Side-chain swaps in a minibinder against a Fusobacterium restriction enzyme domain

How does a binder bury a surface whose nonpolar patches lie among charges that would rather stay in water? That is the problem posed by this site on the Type I restriction enzyme R protein N-terminal domain-containing protein from Fusobacterium. Every structure and binding outcome here is predicted by computation, and none is measured.

Target sequence: MTNNEKIVELIGIFEKAKEKFLKDEKEIIEIDINERTLSARLMFHLQTLLLNEIYQENYKEYSVDCEYNRINEYKIKTLKRYENFEIDDNSEKIRKIFPDIILHKRKEEDNLIVIEMKKSTSNNIDCKEKDRERLKIMTNLNDPNNFNYTLGIYFELDITDNNNIIKFFVDEKEYNYFI

Starting binder, 94 residues: SELIKLILAGDDNVNEELVAKYKKAFDDLLELFGDEVSDYVKKLYRKFIKAIDDGNLKKTNSYFQDAMMQFLHGAQNDEKLAKKVEQLIKKYLQ

Co-folded model of the target and the binder:
Amino acid sequence: MTNNEKIVELIGIFEKAKEKFLKDEKEIIEIDINERTLSARLMFHLQTLLLNEIYQENYKEYSVDCEYNRINEYKIKTLKRYENFEIDDNSEKIRKIFPDIILHKRKEEDNLIVIEMKKSTSNNIDCKEKDRERLKIMTNLNDPNNFNYTLGIYFELDITDNNNIIKFFVDEKEYNYFI
Amino acid sequence: SELIKLILAGDDNVNEELVAKYKKAFDDLLELFGDEVSDYVKKLYRKFIKAIDDGNLKKTNSYFQDAMMQFLHGAQNDEKLAKKVEQLIKKYLQ
């Protein structure tokens, strides 16, 4: 399996989980529930898909986690290397650097997928652009301080399911899977 | 995209009629790509055929979907080939 074939497999896994999420969670999507709840449901569908026997051989050692648990794991490592964070006047913006959903090995530097999820009803365009830029940084394969995710995913959920925006990132660049 | 939704539609209702359409689509795509078919796609085809022989509709559906994603990727930088791939998938699945 080539690296590109691996990326395509990971995109397929996300697309399958996303379609299941859109079908099964339609009720909470239509009421415009908060992003954390929506992210938790997408995480559930991704984790459930990876329990499928066709994925078990390749993915059984990987975990689907949310950023909160990752902060606890990475806090010690990150603090040793990033003493000079770019801190603006609002420390809450720094926490938005941590992604909503990750697929990784918890005790190893083996990071496959990072996902940032937004609702289309969010009017904070600057935050949406920062999410996409962070995904580029986190998919940089040449700097281990950026965690080296194989695939970054920006998923903007439209509550009507008509205009979802999905962007993929590989090695700091937007990755065009389809025309 | 609409094409991705077509490819994934079997998750709700895969049956033997749809599997027959999958087989035709997969065979035609293998012929379209010819010698450019990767070893990984050939492996997916063997697993797809074994899943059909075992009567495992869910595995058959999943292997087909994974292969379709690989064919779409393989055509992404060739507009004529991409159109043929899209037309072929729609021919059998729409």

The site centres on a target helix bearing Glu5, Glu9, Glu15, Lys16 and Glu19, flanked by Ile54 and Tyr55 and by the tail from Tyr175 to Ile179. The binder meets it mainly through helices 1 and 4. Each candidate is built on the best design so far, the reference, and compared with it.

1. I4V/L8F/T60A/S62D is predicted to enhance affinity. On binder helix 4, Asp62 keeps the serine's contact with target Ile54 and adds a salt bridge to Lys16 and a hydrogen bond to Asn52, while binder Asp66 gives up its own bridge to that lysine. On helix 1, Val4 and Phe8 still meet target Glu15, and binder position 60 stays out of contact. Asp62 plausibly helps, though its share cannot be separated. All four swaps carry forward.

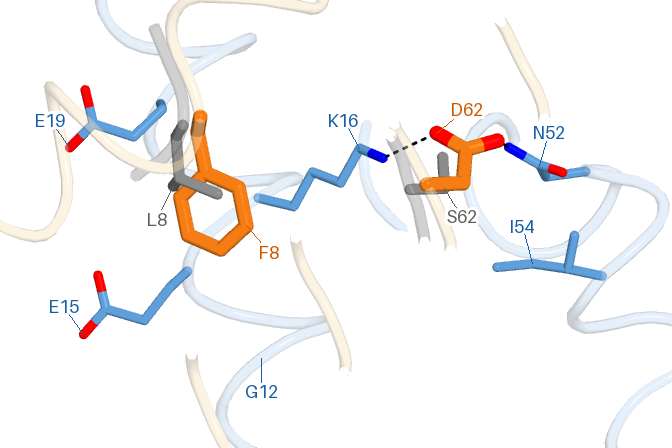
L8F and S62D near target Glu15, Lys16, Asn52 and Ile54, with old side chains gray, new ones orange and target residues blue. Throughout, dashed lines are the polar contacts of just the one model drawn; some don't hold up in repeat predictions, and the text doesn't count them.

2. D11S/Y40W is computed to bind more strongly than the reference. On helix 3, Trp40 covers target Met1 and Glu5 as the tyrosine does, but without the hydrogen bond to Glu9. Binder Ser11 forfeits a salt bridge to target Lys16. The contacts do not explain the gain. This becomes the reference.

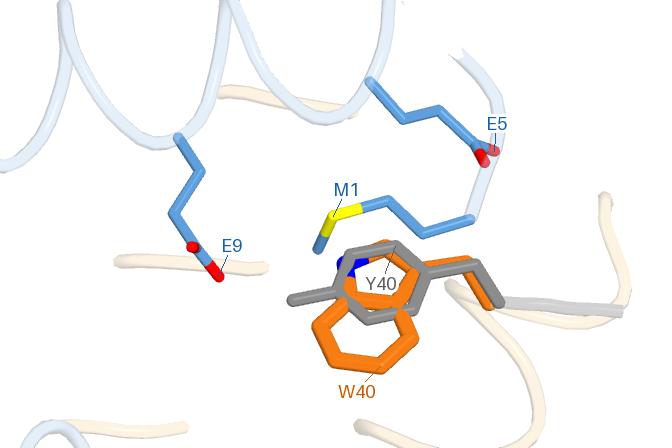
Y40W beside target Met1, Glu5 and Glu9.

3. W40F/M69F renders the binder less potent in the prediction. Phe40 retains the contacts with target Met1 and Glu5, while Phe69 on helix 4 adds target Glu15 to the methionine's partners, Gly12 and Tyr177. Binder Asp62 loses its salt bridge to target Lys16. A rigid ring may fit over the glycine less well than a flexible chain.

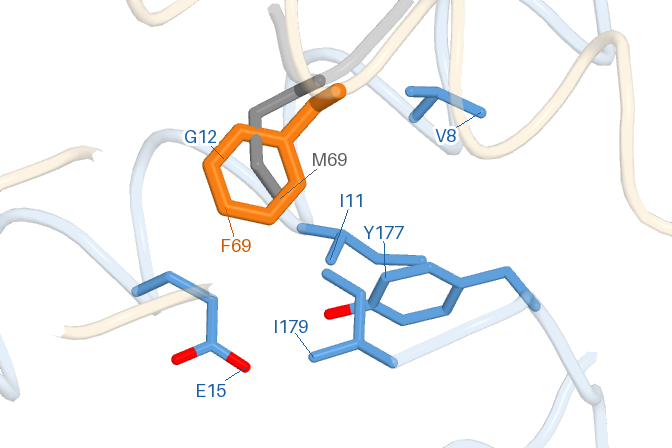
M69F among target Gly12, Glu15 and Tyr177.

4. The modelled effect of V4R/S11D/Y63I/Q76I on binding is negative. Arg4 turns the valine's packing against target Glu15 and Glu19 into salt bridges, but approaches the like charge of Lys18. Binder Ile63 largely loses the tyrosine's hold on target Ile54, and binder Asp11 finds no lasting partner. These costs may outweigh the closer fit of binder Ile76 against the target's tail.

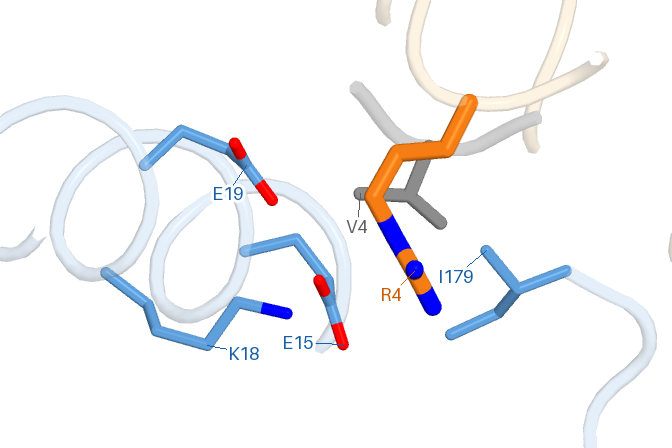
V4R with target Glu15, Lys18, Glu19 and Ile179.

5. The S38N/K59R/Q70R/Q76L candidate is expected to bind far less tightly than the reference. Binder Gln70 lies against target Glu5 and Val8 and hydrogen-bonds to the Glu5 backbone; arginine exchanges all this for a salt bridge to Glu9. Binder positions 38 and 40 also loosen from target Glu5, so this end of the interface seems to fray. Binder Arg59 still pairs with target Glu53, and Leu76 rests on the target's tail.

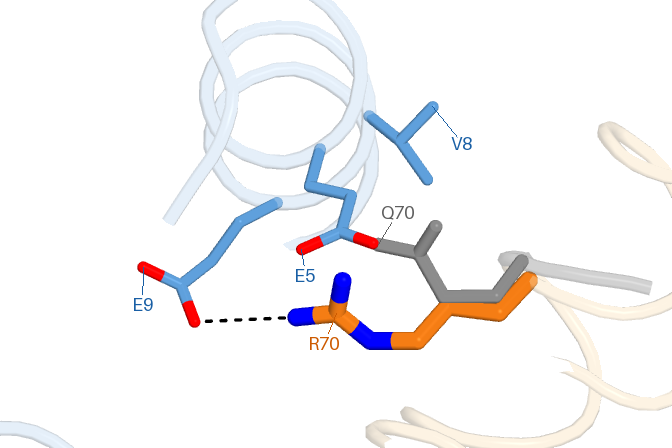
Q70R next to target Glu5, Val8 and Glu9.

6. Once D62W/Y63L is made, the binder is predicted to grip about as tightly as the reference. Trp62 spreads over target Lys16, Leu49, Asn52 and Ile54, while binder Asp66 takes over the salt bridge to the lysine. Binder Leu63 loses target Ile54. Gains and losses may cancel, and the reference stays.

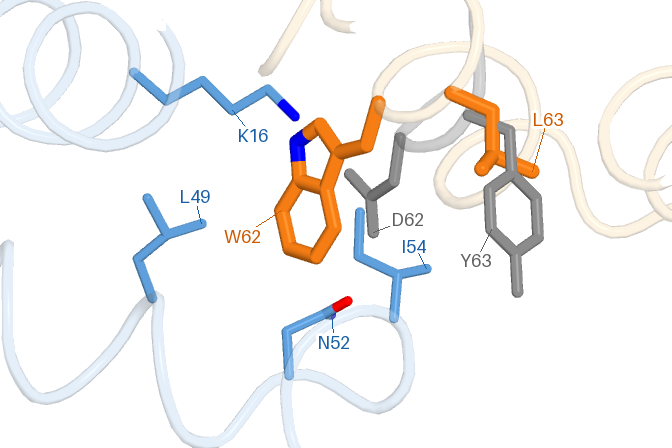
D62W and Y63L by target Lys16, Leu49, Asn52 and Ile54.

7. S11D/D66M is an affinity-enhancing change in the modelled complex. Binder Asp66 hydrogen-bonds to target Tyr55 but sits near the negative Glu9. Methionine keeps the packing on that tyrosine without the charge, presumably easing repulsion and the cost of shedding water. The restored binder Asp11 pairs with target Lys16 again, so either swap may contribute. Both enter the reference.

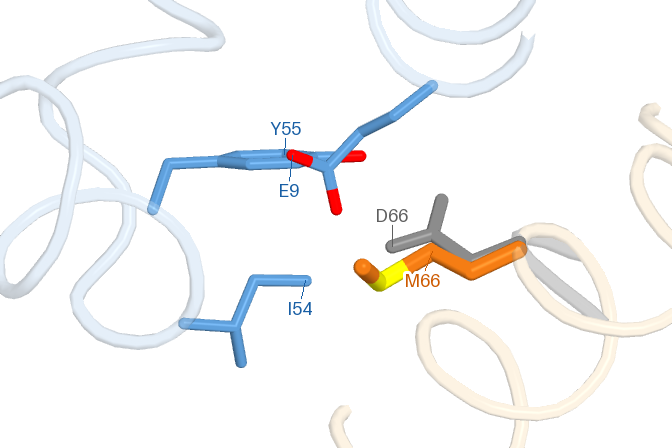
D66M with target Glu9, Ile54 and Tyr55.

8. Against the reference, predicted binding for F8D/D62I/M66K/M69V is far weaker. The binder cannot be placed reliably, so its new contacts are unknown. The old ones suggest trouble: an acid replaces the ring lying over target Glu15 and Glu19, target Lys16 loses an acidic partner, and both packing methionines on helix 4 disappear.

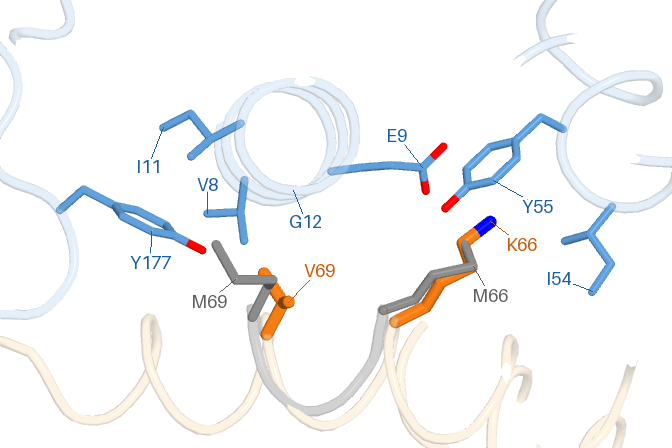
M69V and M66K, drawn with target Glu9, Gly12, Tyr55 and Tyr177.

9. L3F/K5T/F8Y/D62S makes for a much less potent binder, as computed. Phe3 loses the leucine's contact with target Phe178, Thr5 cannot form the salt bridge to target Glu19, and Ser62 offers target Lys16 only a hydrogen bond. Binder Tyr8 keeps the ring's packing and bonds to the backbone of target Gly12, so the other swaps are likelier culprits.

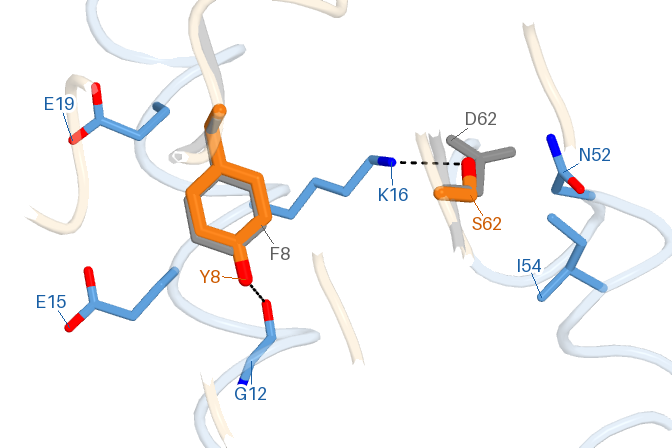
F8Y and D62S near target Gly12, Glu15, Lys16 and Asn52.

10. K5M/S38N has a strongly negative effect on predicted binding. Met5 only grazes target Glu19, the lysine's salt-bridge partner, and Asn38 in the binder loop touches target Glu5 without the serine's hydrogen bond. Binder Leu3, Val4 and Asp12 also shed contacts. S38N is shared with candidate 5, which casts suspicion on it without isolating it.

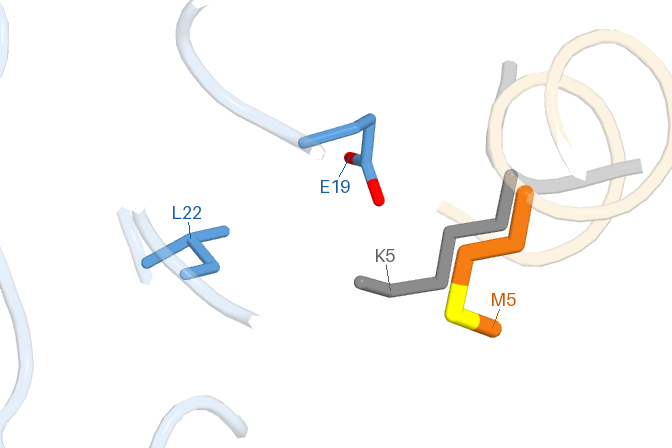
K5M beside target Glu19 and Leu22.

11. The K5S/E79D candidate is expected to bind about as tightly as the reference. Ser5 replaces the salt bridge to target Glu19 with a hydrogen bond, and Asp79 on helix 5 settles more closely against target Ile179. The charge at binder position 5 thus appears dispensable in this pairing. Neither swap is kept.

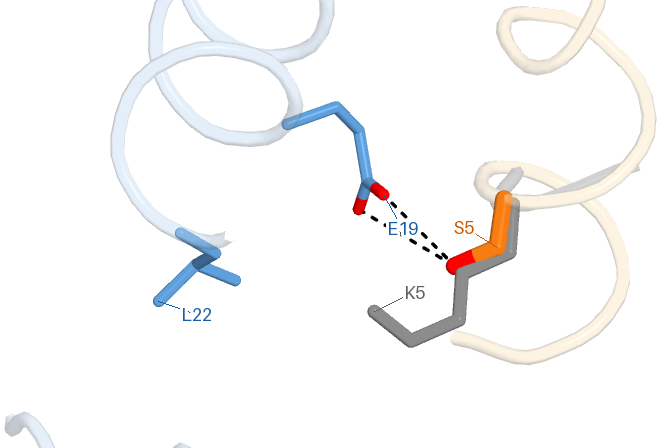
K5S beside target Glu19 and Leu22.

12. With D62Y/A82Y, the modelled grip is looser than that of the reference. Tyr62 lies across target Lys16, Asn52, Ile54 and Tyr55 but lacks the aspartate's salt bridge and hydrogen bond. On helix 5, Tyr82 keeps target Phe178 and loses Ile179. Binder Leu3, Val4 and Lys5 lose contacts too, perhaps because the added bulk disturbs helix 1.

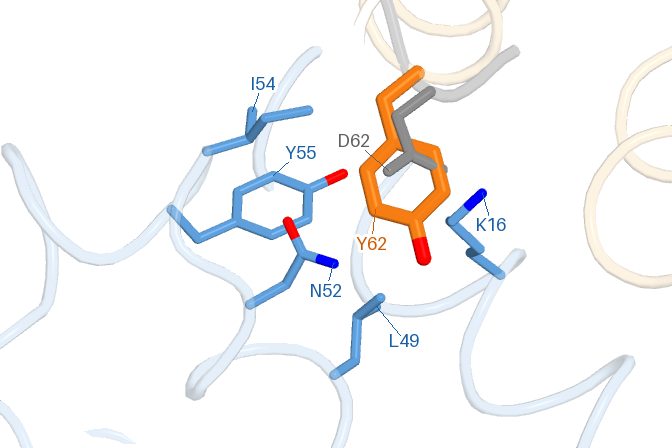
D62Y among target Lys16, Asn52, Ile54 and Tyr55.

13. K5R/F8N/M69Y/L72M is predicted to reduce affinity. Arg5 preserves the bridge to target Glu19, but Asn8 merely brushes target Glu15, Lys16 and Glu19, which the phenylalanine covers. Binder Tyr69 and Met72 both leave target Tyr177 for residues farther along the tail. Lost packing in either patch could account for the drop.

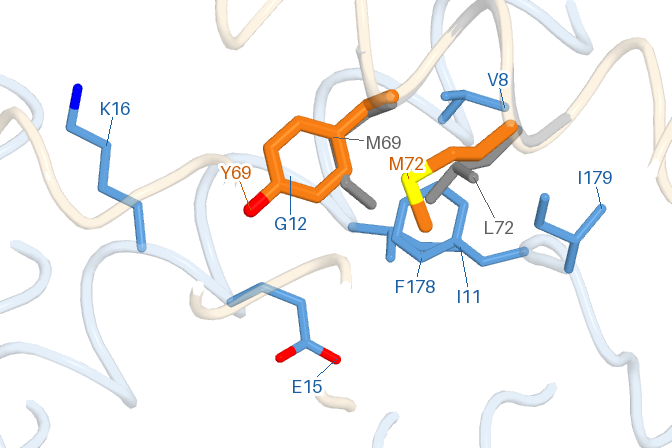
M69Y and L72M with target Gly12, Phe178 and Ile179.

14. K5N/W40F/Q65Y/D78Y comes out far weaker than the reference in computed binding. Asn5 loses target Glu19, and Tyr78 loses the aspartate's faint contact with target Ile179. Binder Tyr65 moves its hydrogen bond from target Lys16 to the Gly12 backbone. Binder Phe40 keeps the tryptophan's partners with a smaller ring, as in candidate 3. No single cause stands out.

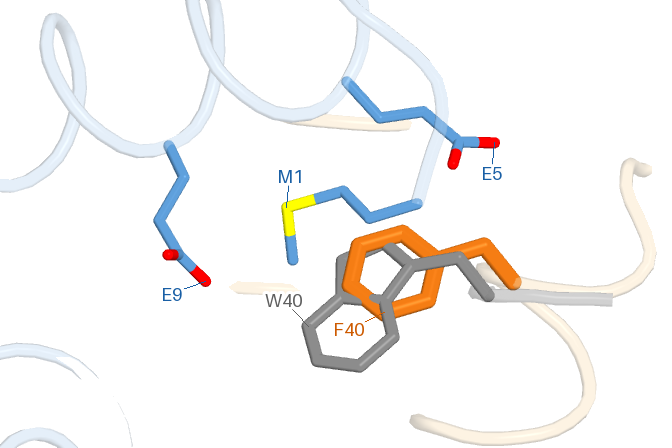
W40F next to target Met1, Glu5 and Glu9.

15. Q65D/D78M is predicted to leave the binder much less potent. On helix 4, Asp65 converts a hydrogen bond with target Lys16 into a salt bridge, while loop residue Met78 makes no lasting contact. Binder Asp11 and Asp62 already serve that lysine, so another acid may crowd the charges. Packing on target Tyr177 and Phe178 also thins.

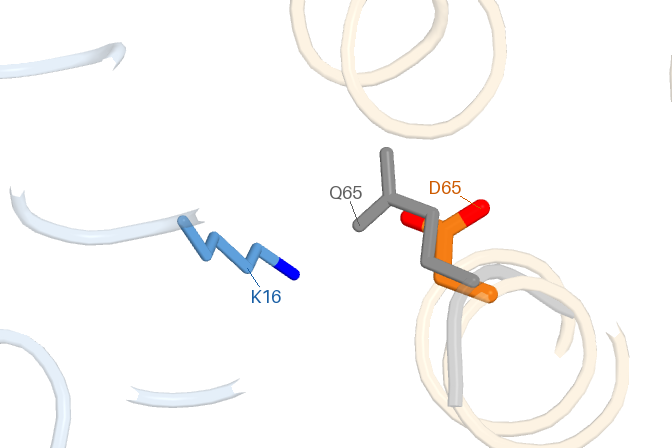
Q65D with target Lys16.

16. The computed effect of F8Q/H73L on binding is strongly negative. Gln8 retains target Glu19 but uncovers Glu15 and Lys16. On helix 4, Leu73 retains target Val8 but loses Asn4. Each swap removes a flat ring and narrows its footprint, which may explain the loss, and binder Lys5 and Asp12 each give up a salt bridge.

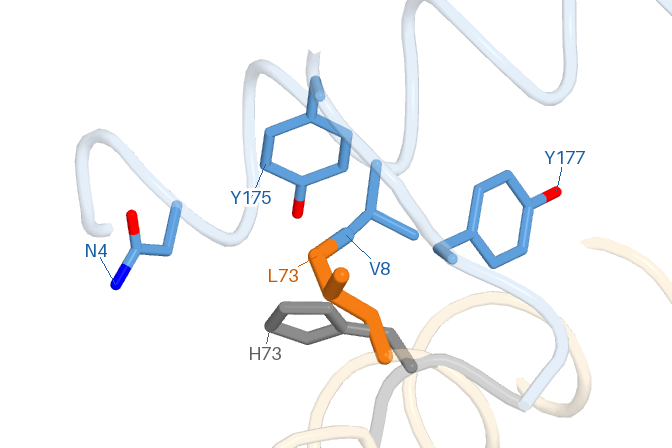
H73L near target Asn4, Val8, Tyr175 and Tyr177.

17. The D62N/H73Y candidate is modelled as binding far less tightly than the reference. Neutral Asn62 reduces the salt bridge with target Lys16 to a hydrogen bond. Binder Tyr73 leaves target Asn4 and Val8 for Glu15, Phe168 and Phe178 as the whole binder shifts and helix 1 loses contacts. The larger ring may not fit the histidine's place.

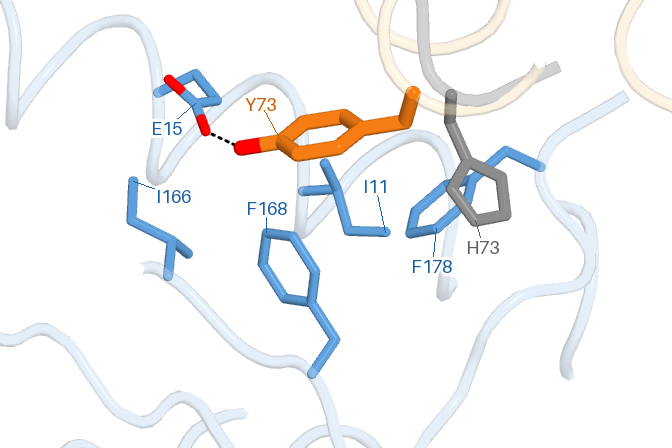
H73Y with target Glu15, Phe168 and Phe178, the old binder superimposed on the new pose.

18. Once M66Y/M69R is made, the expected grip is far looser than that of the reference. Tyr66 adds packing on target Ile54 and a hydrogen bond to Tyr55, while Arg69 stays over target Gly12 and pairs with Glu15. Yet binder Val4, Lys5 and Phe8 all lose contacts. The bulkier pair may prop helix 1 away, and burying an arginine may cost more than its salt bridge returns.

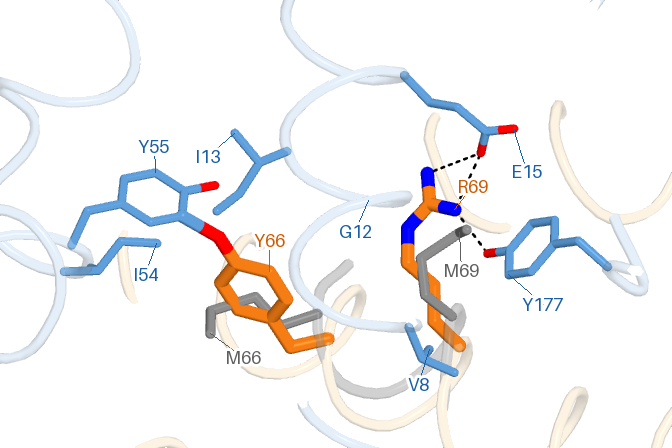
M69R and M66Y among target Gly12, Glu15, Tyr55 and Tyr177.

The best design is candidate 7, predicted to bind far better than the start, with a confidently modelled interface. Its net change is I4V/L8F/Y40W/T60A/S62D/D66M, since position 11 returns to aspartate.

Final sequence: SELVKLIFAGDDNVNEELVAKYKKAFDDLLELFGDEVSDWVKKLYRKFIKAIDDGNLKKANDYFQMAMMQFLHGAQNDEKLAKKVEQLIKKYLQ

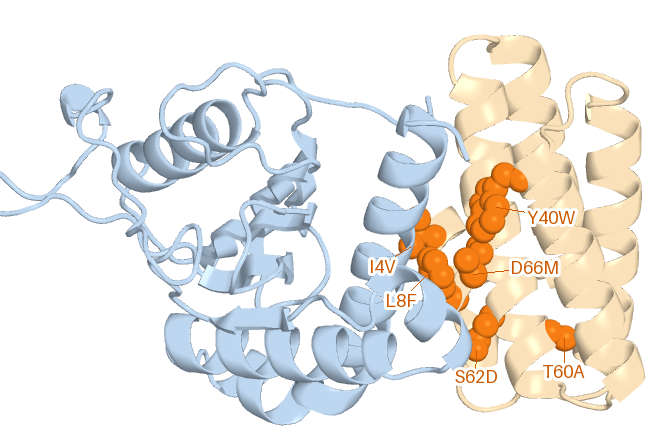
The whole final complex, with the target pale blue, the binder pale orange and side chains that differ from the start as orange spheres.

Because the swaps come in groups, preferences at single positions are inferences. The predictions favor a flexible, uncharged centre on binder helix 4, with Met66 on target Tyr55 and Met69 over target Gly12 and Tyr177. Around it they favor binder rings: Phe8 across target Glu15, Lys16 and Glu19, Trp40 on target Met1 and Glu5, Tyr63 on target Ile54, and His73 on target Asn4 and Val8. Binder Leu3, Leu72 and Ala82 give the target's tail a nonpolar surface.

Among polar contacts, the predictions favor binder Asp11 and Asp62 for target Lys16, binder Ser38 and Gln70 for target Glu5, and a lysine or serine at binder position 5 for target Glu19. They disfavor charge at binder positions 66 and 69, rings at 69, nonaromatic polar residues at 8 and another acid at 65. A new salt bridge appears to be a poor trade when it displaces packing or hydrogen bonds already in place.